User: I have two sequences to work from.
The target, kyphoscoliosis peptidase from Plakobranchus ocellatus (possibly just one domain of it): MQRSQEDLEEQVKVSYGDFCELRSLKHPPQAVKELFLALLLLLGEPVHKATDWRRRLRLLKTSKRDGVLQRMVELNVRHIDLGTALKAKDALKPFTVEIMRNVSAAAASFFLWACAMIEAVELQAADGK
The starting binder, a 63-residue minibinder: SEEEVKRQIREQIDIARNAEDKDEALRALNTAFALMIGGGVFDDKEIEEVRKLIKEFLKKPLQ

Predicted structure:
């Protein structure tokens, strides 16, 4: 099952290219800042220890084995704390997939994934698991 | 290639549909998202299918 993740990253250089461009912005739009905050929260990163944009960027890597895509594959949504998911939801609340798409395809794609994870955590909390 | 990525996405969705374990299914669905993002292949129907399956597996009672 470890499996297709390495092949994944070989095929995805364009999307990592767009992600690297987002990471290189000196003055990222608020949509990008909030998207990255939501991603860090969902991935369980210590956002409270990285309060500025540059430190948060160092937590979202693009390496094959420790990069954001591999971490998405390995994320167990059943272990995400509801309070954490609600913070991520608050960060993304002002934005739509269309706003993110105007930024880049990578931003829109990560936005849709983050929304799916937040919805999943909320559903799980409502059903008592 | 785009066609190869689409095949891999479909394979992960099929793995999820056939999984007996919630964690296995959810991992396959996250892998499908990662393949879409990584391959630059965004199909609204498949995105909605994956989102729907995630919700279905979270609602399933444990065996």
């Amino acid at each position: 099952m470890q499996r297709s993740q390495e092949d994944l990253e070989e095929q995805v250089k364009v999307s990592y290219g767009d992600f690297c461009e987002l990471r290189s912005l000196k003055h990222p739009p608020q949509a990008v800042k909030e998207l990255f905050l939501a991603l860090l929260l969902l991935l369980g990163e210590p956002v409270h220890k990285a309060t500025d944009w540059r430190r948060r960027l160092r937590l979202l890597k693009t390496s094959k084995r420790d990069g954001v895509l591999q971490r998405m594959v390995e994320l167990n949504v059943r272990h995400i704390d509801l309070g954490t998911a609600l913070k991520a939801k608050d960060a993304l609340k002002p934005f739509t997939v269309e706003i993110m798409r105007n930024v880049s395809a990578a931003a829109a794609s990560f936005f849709l994934w983050a929304c799916a994870m937040i919805e999943a955590v909320e559903l799980q909390a409502a059903d008592g698991k | 290639s785009e066609e190869e990525v689409k095949r891999q996405i479909r394979e992960q969705i099929d793995i999820a549909r056939n999984a007996e374990d919630k964690d296995e299914a959810l991992r396959a669905l996250n892998t499908a998202f990662a393949l879409m993002i990584g391959g630059g292949v965004f199909d609204d129907k498949e995105i909605e299918e994956v989102r729907k399956l995630i919700k279905e597996f979270l609602k399933k009672p444990l065996q």
Where does the binder sit?

Expert: It lies mainly against target helices. L69, M72, V73, F110, L112, W113, A116 and M117 give a largely greasy surface, R78 and E119 add charge, and a loop from Q11 to S15 runs along one edge. Binder helix 2 supplies much of the contact, with helices 1 and 3 beside it. Every structure and binding effect discussed here is a model's prediction, not an experimental result.

User: Start with T31→Y, in helix 2. T31 packs against the target's V73. True or false: T31→Y strengthens predicted binding to the target.

Expert: False; predicted binding gets weaker, so the baseline stays as it is. Y31 still reaches V73, adds target L8, and its side chain hydrogen-bonds to the backbone of target S4 and L8. The added contacts don't explain the loss; perhaps the larger side chain costs more to accommodate than it earns.

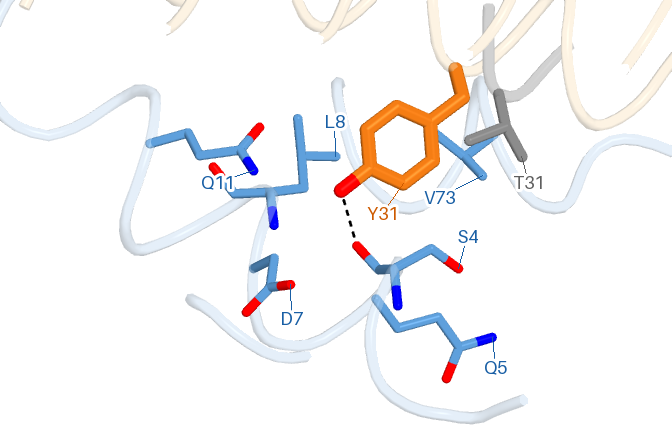
T31→Y, with the old side chain in gray, the new one in orange and target residues S4, Q5, D7, L8, Q11 and V73 in blue. Each close-up shows one of several predicted models, with close polar atoms joined by dashes; a bond that most other predictions lack is treated as absent in the text.

User: Next is G38→I, near the end of helix 2. G38 lightly touches Q11, V12, K13, S15 and L69 on the target. Would you kindly tell me whether this mutant is a gain or a loss for binding, in your view?

Expert: Seemingly a loss, and a large one by prediction. The baseline is unchanged. I38 can't be placed with confidence, so there are no new contacts to read. Glycine has no side chain, and a bulky isoleucine probably lacks room so close to the target.

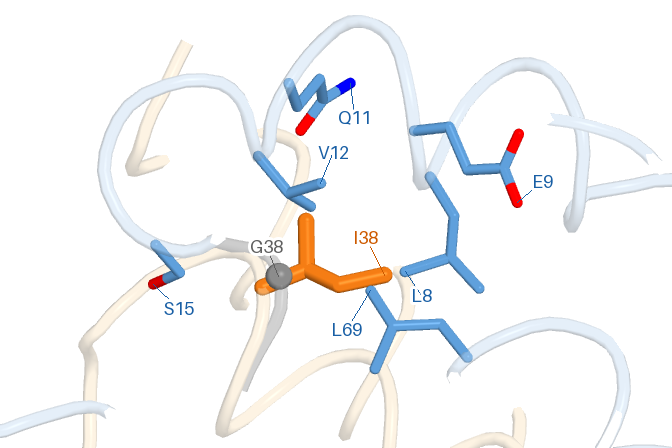
G38→I laid onto the earlier design's pose, near target residues L8, E9, Q11, V12, S15 and L69.

User: Now F42→V, in the loop after helix 2. F42 packs against A105 and S109 of the target. Would you be so kind as to tell me whether this mutant is predicted to bind more tightly or more loosely than the baseline?

Expert: More tightly, by a plain margin, so V42 joins the baseline. Yet V42 only grazes S109, so the contacts don't account for the gain. One inference is that a smaller greasy side chain suits this spot better than a large aromatic one.

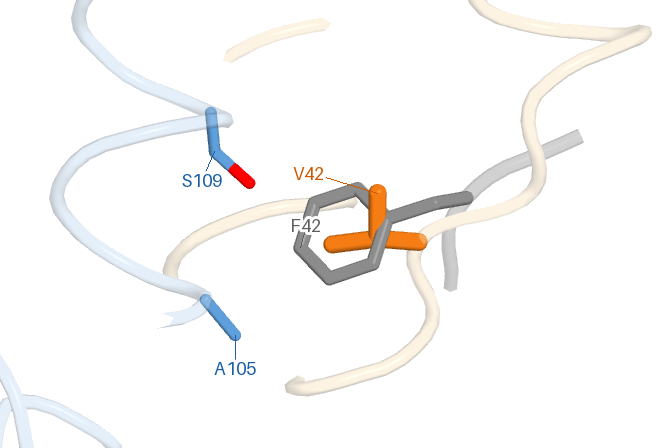
F42→V beside target residues A105 and S109.

User: With V42 in place, take K60→E, in the tail after helix 3. K60 has no steady contact with the target. Does the mutant retain less predicted affinity than the baseline?

Expert: Yes, it is predicted to retain less, and the edit is dropped. E60 makes no steady contact either. Elsewhere, binder L58 picks up target V77 while binder F33 loses L112. That lost greasy contact may contribute, but nothing at position 60 itself explains the result.

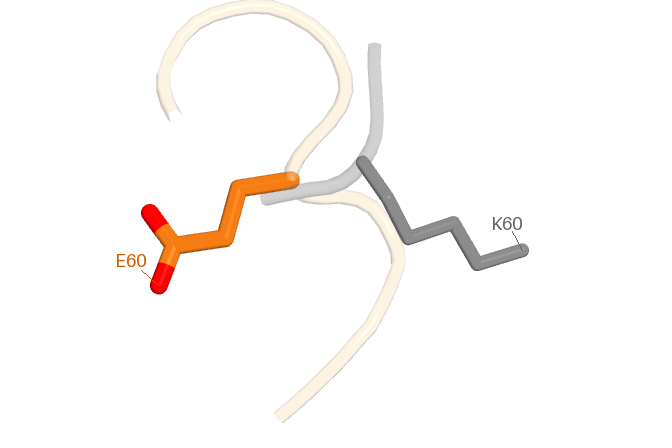
K60→E, with no target residue close enough to be drawn.

User: What about T31→Y again, now alongside V42? Here T31 only lightly touches Q5 and V73 of the target. Is the edit expected to be affinity-enhancing or affinity-reducing?

Expert: Expected to be reducing, as it was beside F42, so T31 stays. Y31 packs on target R3, L8 and V73, and its side chain again hydrogen-bonds to the backbone of S4 and L8. The backbone of binder G39 also gains a hydrogen bond to target S15. More contact doesn't mean better predicted binding here; the tyrosine's size remains the likeliest objection.

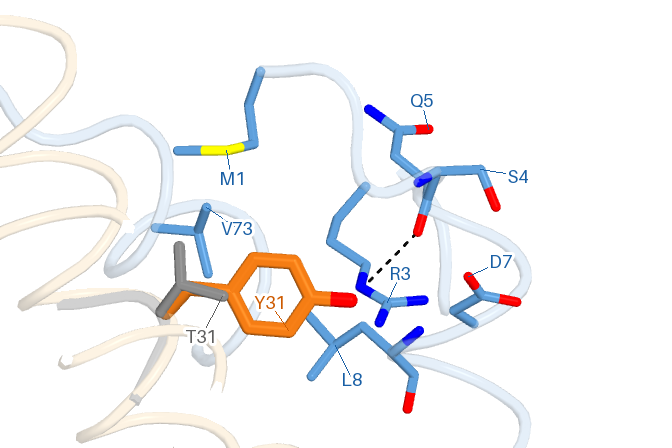
T31→Y in the V42 background, near target residues M1, R3, S4, Q5, D7, L8 and V73.

User: Move to helix 1 and Q8→L. Q8 packs against the target's Q11. True or false: this edit strengthens predicted binding.

Expert: False; predicted binding gets much weaker, and Q8 is kept. L8 on the binder merely brushes target Q11. Binder N30 gains packing on V73, and T31 gains packing on the target's own L8, but neither rescues the mutant. Greasy leucine is probably a poorer neighbor for polar Q11, though that seems a small cause for so large a drop.

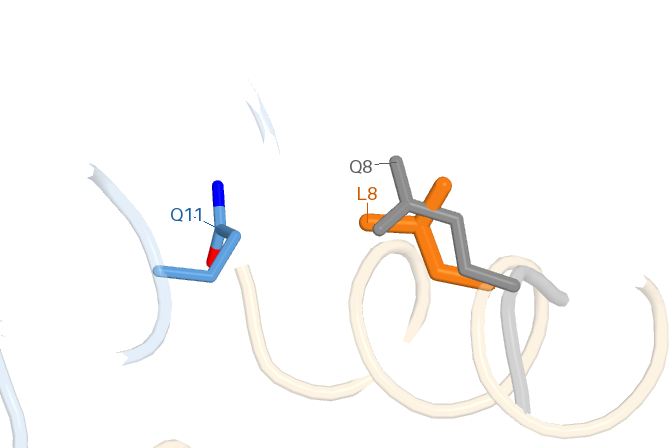
Q8→L on the binder, facing target residue Q11.

User: Try two edits together in helix 2, K22→Q/N30→V. K22 packs on target R78 despite the like charges. N30's side chain hydrogen-bonds to W113 and to the backbone of M72 and L75, and it packs on M117. Is this mutant a gain or a loss for predicted binding, would you say?

Expert: Seemingly a loss, again a large one, so neither edit is carried forward. Neither new side chain is placed confidently. Valine can't make N30's side-chain hydrogen bonds, which is a likely contributor. Still, the edits came together, so the drop can't be pinned on either one.

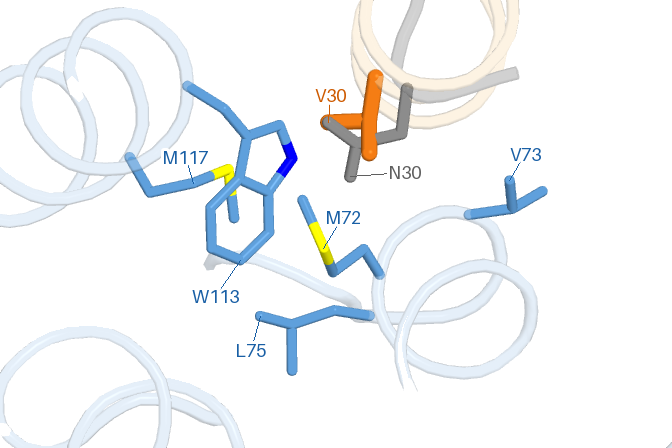
N30→V from the K22→Q/N30→V mutant, near target residues M72, V73, L75, W113 and M117.

User: In helix 3, consider K59→R. K59 packs on L123 of the target. Is the mutant predicted to bind more tightly or more loosely than the baseline?

Expert: Neither; it is predicted to bind about as well, and the baseline keeps K59. R59 also packs on L123, and binder R27 gains contact with target Q5. The swap preserves both the positive charge and the main contact, which probably explains the small effect.

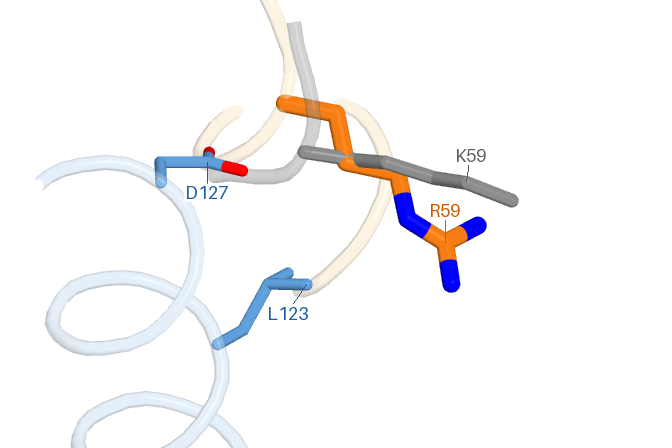
K59→R near target residues L123 and D127.

User: Also in helix 3, R51→F. R51 packs on target A116 and forms a salt bridge with E119. Does this mutant retain less predicted affinity than the baseline?

Expert: Yes, far less by prediction, so R51 stays. F51 packs on L112 and A116 but can't pair with the acidic E119, and binder K59 loses its packing on L123. The lost charge pairing is a plausible part of the cause.

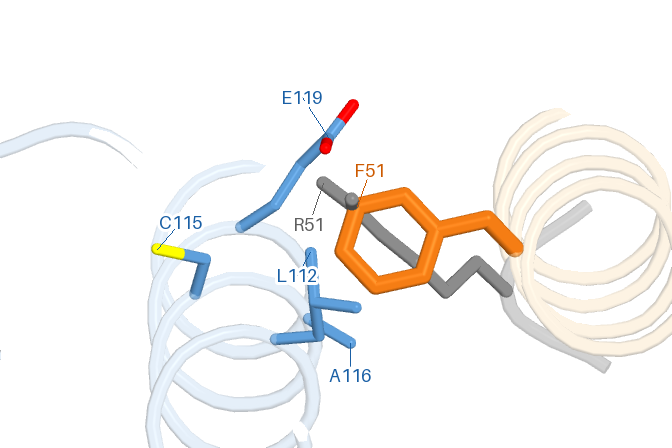
R51→F near target residues L112, C115, A116 and E119.

User: Then a pair across two helices, R27→K/L58→A. R27, in helix 2, packs on V73; L58, in helix 3, packs on A120 and L123. Is the pair expected to be affinity-enhancing or affinity-reducing?

Expert: Expected to be enhancing, by a plain margin, so K27 and A58 both enter the baseline. K27 only skims V73, while A58 still packs on A120 and L123. The pose shifts: K22 now hydrogen-bonds to and packs on target Q124, and R51 packs on L112. In exchange, L26 loses R78, N30 loses its bond to the L75 backbone, and R51 loses its salt bridge with E119. That salt bridge is therefore not indispensable. The smaller alanine may permit a better fit, but the two edits aren't separated.

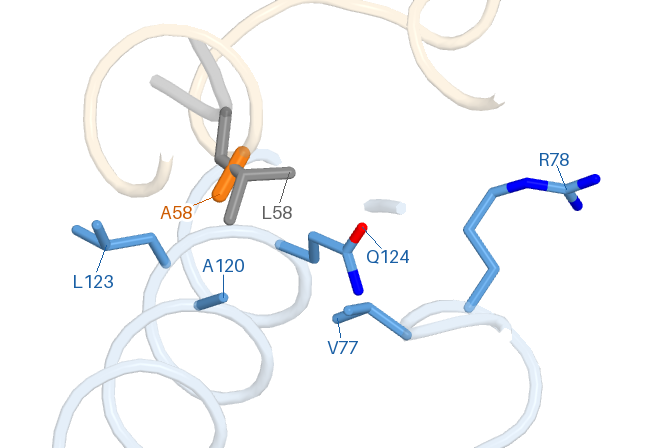
L58→A from the R27→K/L58→A mutant, near target residues V77, R78, A120, L123 and Q124.

User: From that baseline, take A34→V/M36→F, both in helix 2. A34 packs on the target's L69, and M36 has no steady contact. True or false: the pair strengthens predicted binding.

Expert: False; predicted binding gets far weaker, and both edits are dropped. V34 packs on L69, M72 and V73, and F36 packs on S109. Meanwhile binder I37 loses L69 and R51 loses L112. The added bulk may disturb neighboring contacts, but this pair doesn't show which edit matters.

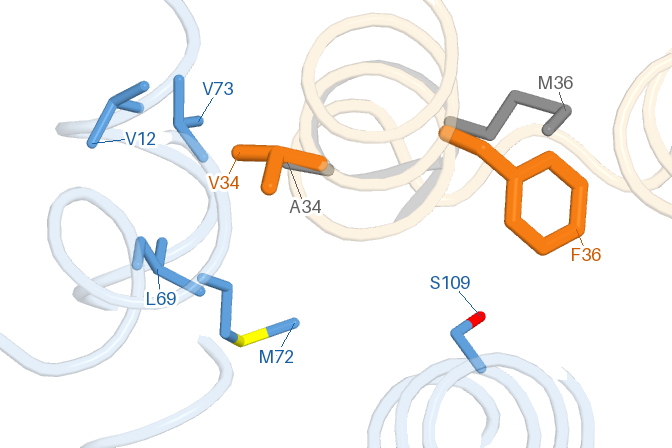
A34→V/M36→F, with the old binder laid onto the new pose, near target residues L69, M72, V73, V12 and S109.

User: So test A34→V alone, with A34 still packing on L69 in the baseline. Is it a gain or a loss for predicted binding?

Expert: Seemingly a loss, and a large one, so A34 remains. V34 packs on V12, L69, M72 and V73, but the pose shifts. Binder L35 gains target L8 and R51 regains its salt bridge with E119, while K22 loses packing on Q124, N30 on M117 and T31 on V73. Even valine's modest extra size seems too much here. The edit is harmful by itself in the predictions; the separate effect of M36→F stays unknown.

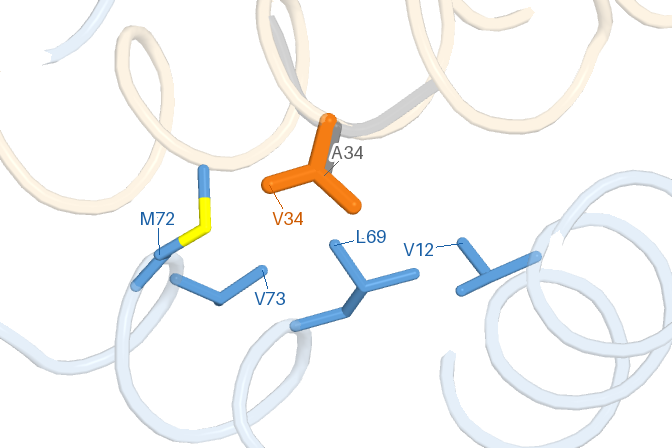
A34→V alone, with the old binder laid onto the new pose, near target residues V12, L69, M72 and V73.

User: Now V42→F/K60→S, which puts the original phenylalanine back. V42 shares a backbone-to-backbone hydrogen bond with target V12 and packs on V14; K60 grazes D127. Is this mutant predicted to bind more tightly or more loosely than the baseline?

Expert: More loosely, by a large margin, so V42 and K60 stay. F42 returns to A105 and S109, and S60 still grazes D127. The pose shifts, costing K22 its contacts with Q124 and A58 its packing on L123, though N30 regains a bond to the L75 backbone. The result agrees with the earlier preference for valine at 42, but the paired edit at 60 clouds the cause.

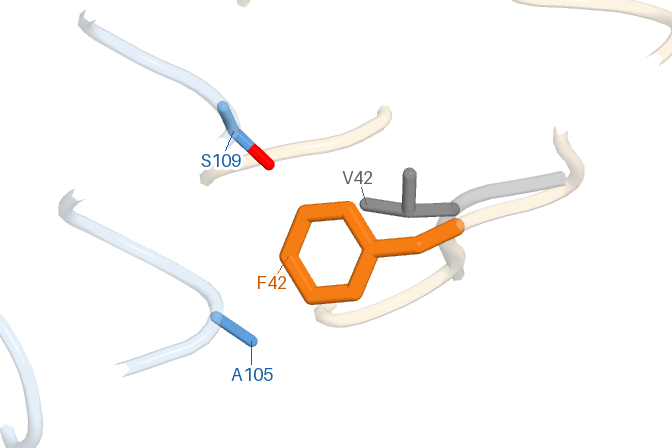
V42→F from the V42→F/K60→S mutant, with the old binder laid onto the new pose, near target residues A105 and S109.

User: Another pair is T31→N/D43→N. T31 packs on V73, and D43, in the loop, lightly touches Q11 on the target. Does it retain less predicted affinity than the baseline?

Expert: Yes, far less by prediction, so neither edit is kept. Neither asparagine is placed confidently. N31 is more polar than threonine and may suit greasy V73 less well, but D43→N could also contribute.

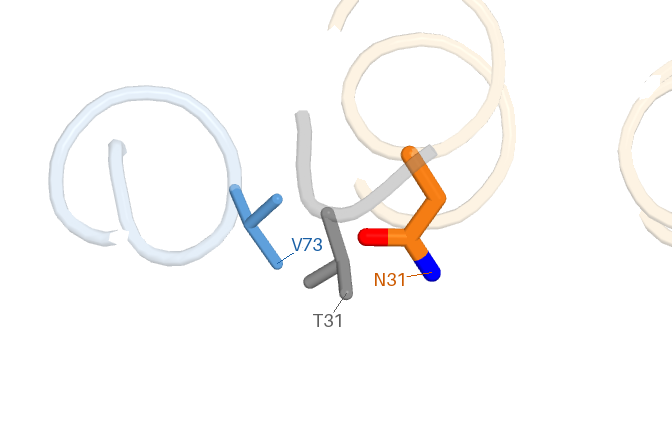
T31→N from the T31→N/D43→N mutant, near target residue V73.

User: Consider I37→S, in helix 2. I37 packs on L69, S109 and F110 of the target. Is the edit expected to be affinity-enhancing or affinity-reducing?

Expert: Expected to be reducing, plainly, so I37 stays. S37 hydrogen-bonds to S109 through both backbone and side chain and still packs on F110, but it loses L69. As the pose shifts, K27 and N30 gain V73 and N30 regains the L75 backbone, while K22 loses packing on Q124 and A58 on L123. The new polar contacts probably don't repay the lost greasy ones.

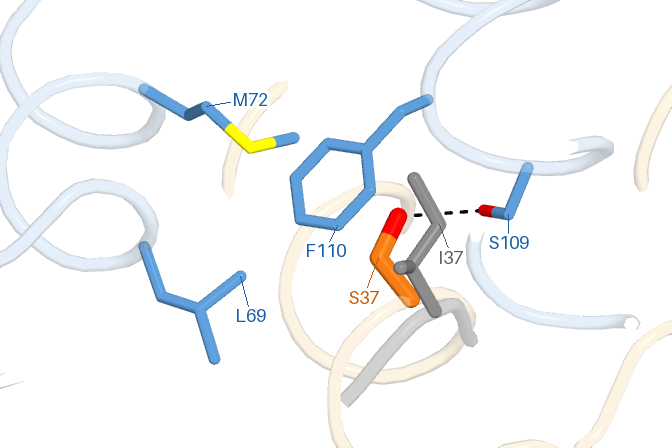
I37→S, with the old binder laid onto the new pose, near target residues L69, M72, S109 and F110.

User: And F33→H, also in helix 2? F33 packs on L112 and W113 of the target. True or false: the edit strengthens predicted binding.

Expert: False; predicted binding gets far weaker, and F33 is retained. H33 has no confident placement. Histidine is more polar than phenylalanine, so it is probably a poor substitute against this greasy patch.

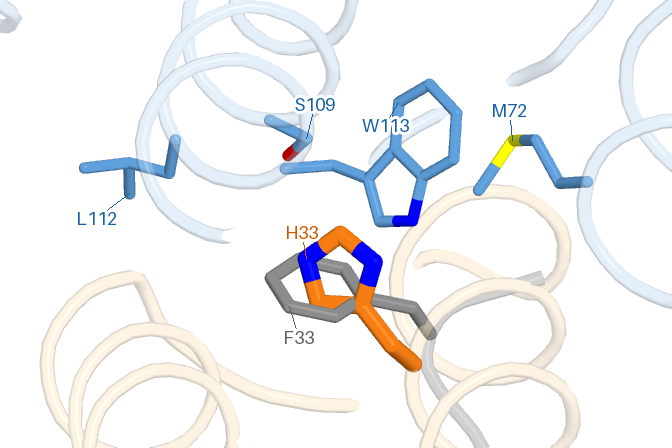
F33→H laid onto the earlier design's pose, near target residues M72, S109, L112 and W113.

User: Which design is the best overall, then?

Expert: The baseline carrying F42→V, R27→K and L58→A, predicted to bind far better than the start.
The final binder: SEEEVKRQIREQIDIARNAEDKDEALKALNTAFALMIGGGVVDDKEIEEVRKLIKEFAKKPLQ
Its interface is modelled with confidence. It includes salt bridges from binder E2 to target K13, D23 to R78, and K55 to E119.

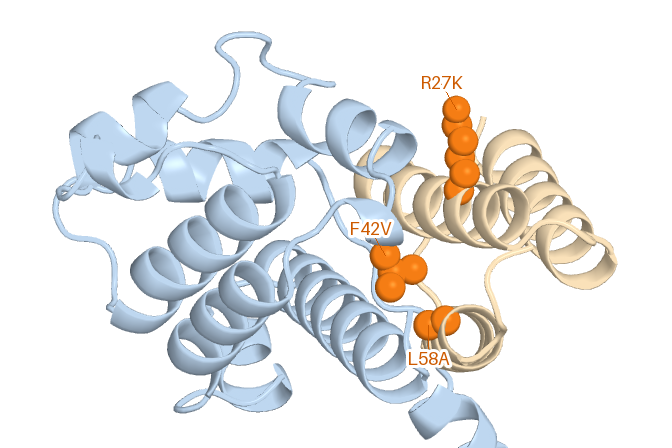
The whole final complex, with the target in pale blue, the binder in pale orange and the changed side chains as orange spheres.

User: What does this target want from a binder?

Expert: The predictions favor a greasy core from helix 2: aromatic F33 against L112 and W113, and I37 against L69, S109 and F110. Between the helices, small residues look best: keep G38 and A34, since added bulk at either is predicted to be costly. T31 also looks worth keeping; tyrosine fails in two backgrounds, and asparagine fails in a pair. N30 is a sensible polar anchor to W113 and the M72 backbone, though its only test came with K22→Q.

At the edges, Q8 suits Q11 better than leucine does. In helix 3, R51 is favored over phenylalanine even though its salt bridge with E119 comes and goes, and position 59 accepts either lysine or arginine beside L123. Valine is preferred to phenylalanine at 42. Alanine at 58 and lysine at 27 are supported only as a pair. Avoid a negative charge at 60, although the contacts don't say why. Above all, don't judge an edit by added contact alone: Y31 and V34 both touch more of the target, yet both are predicted to bind less well.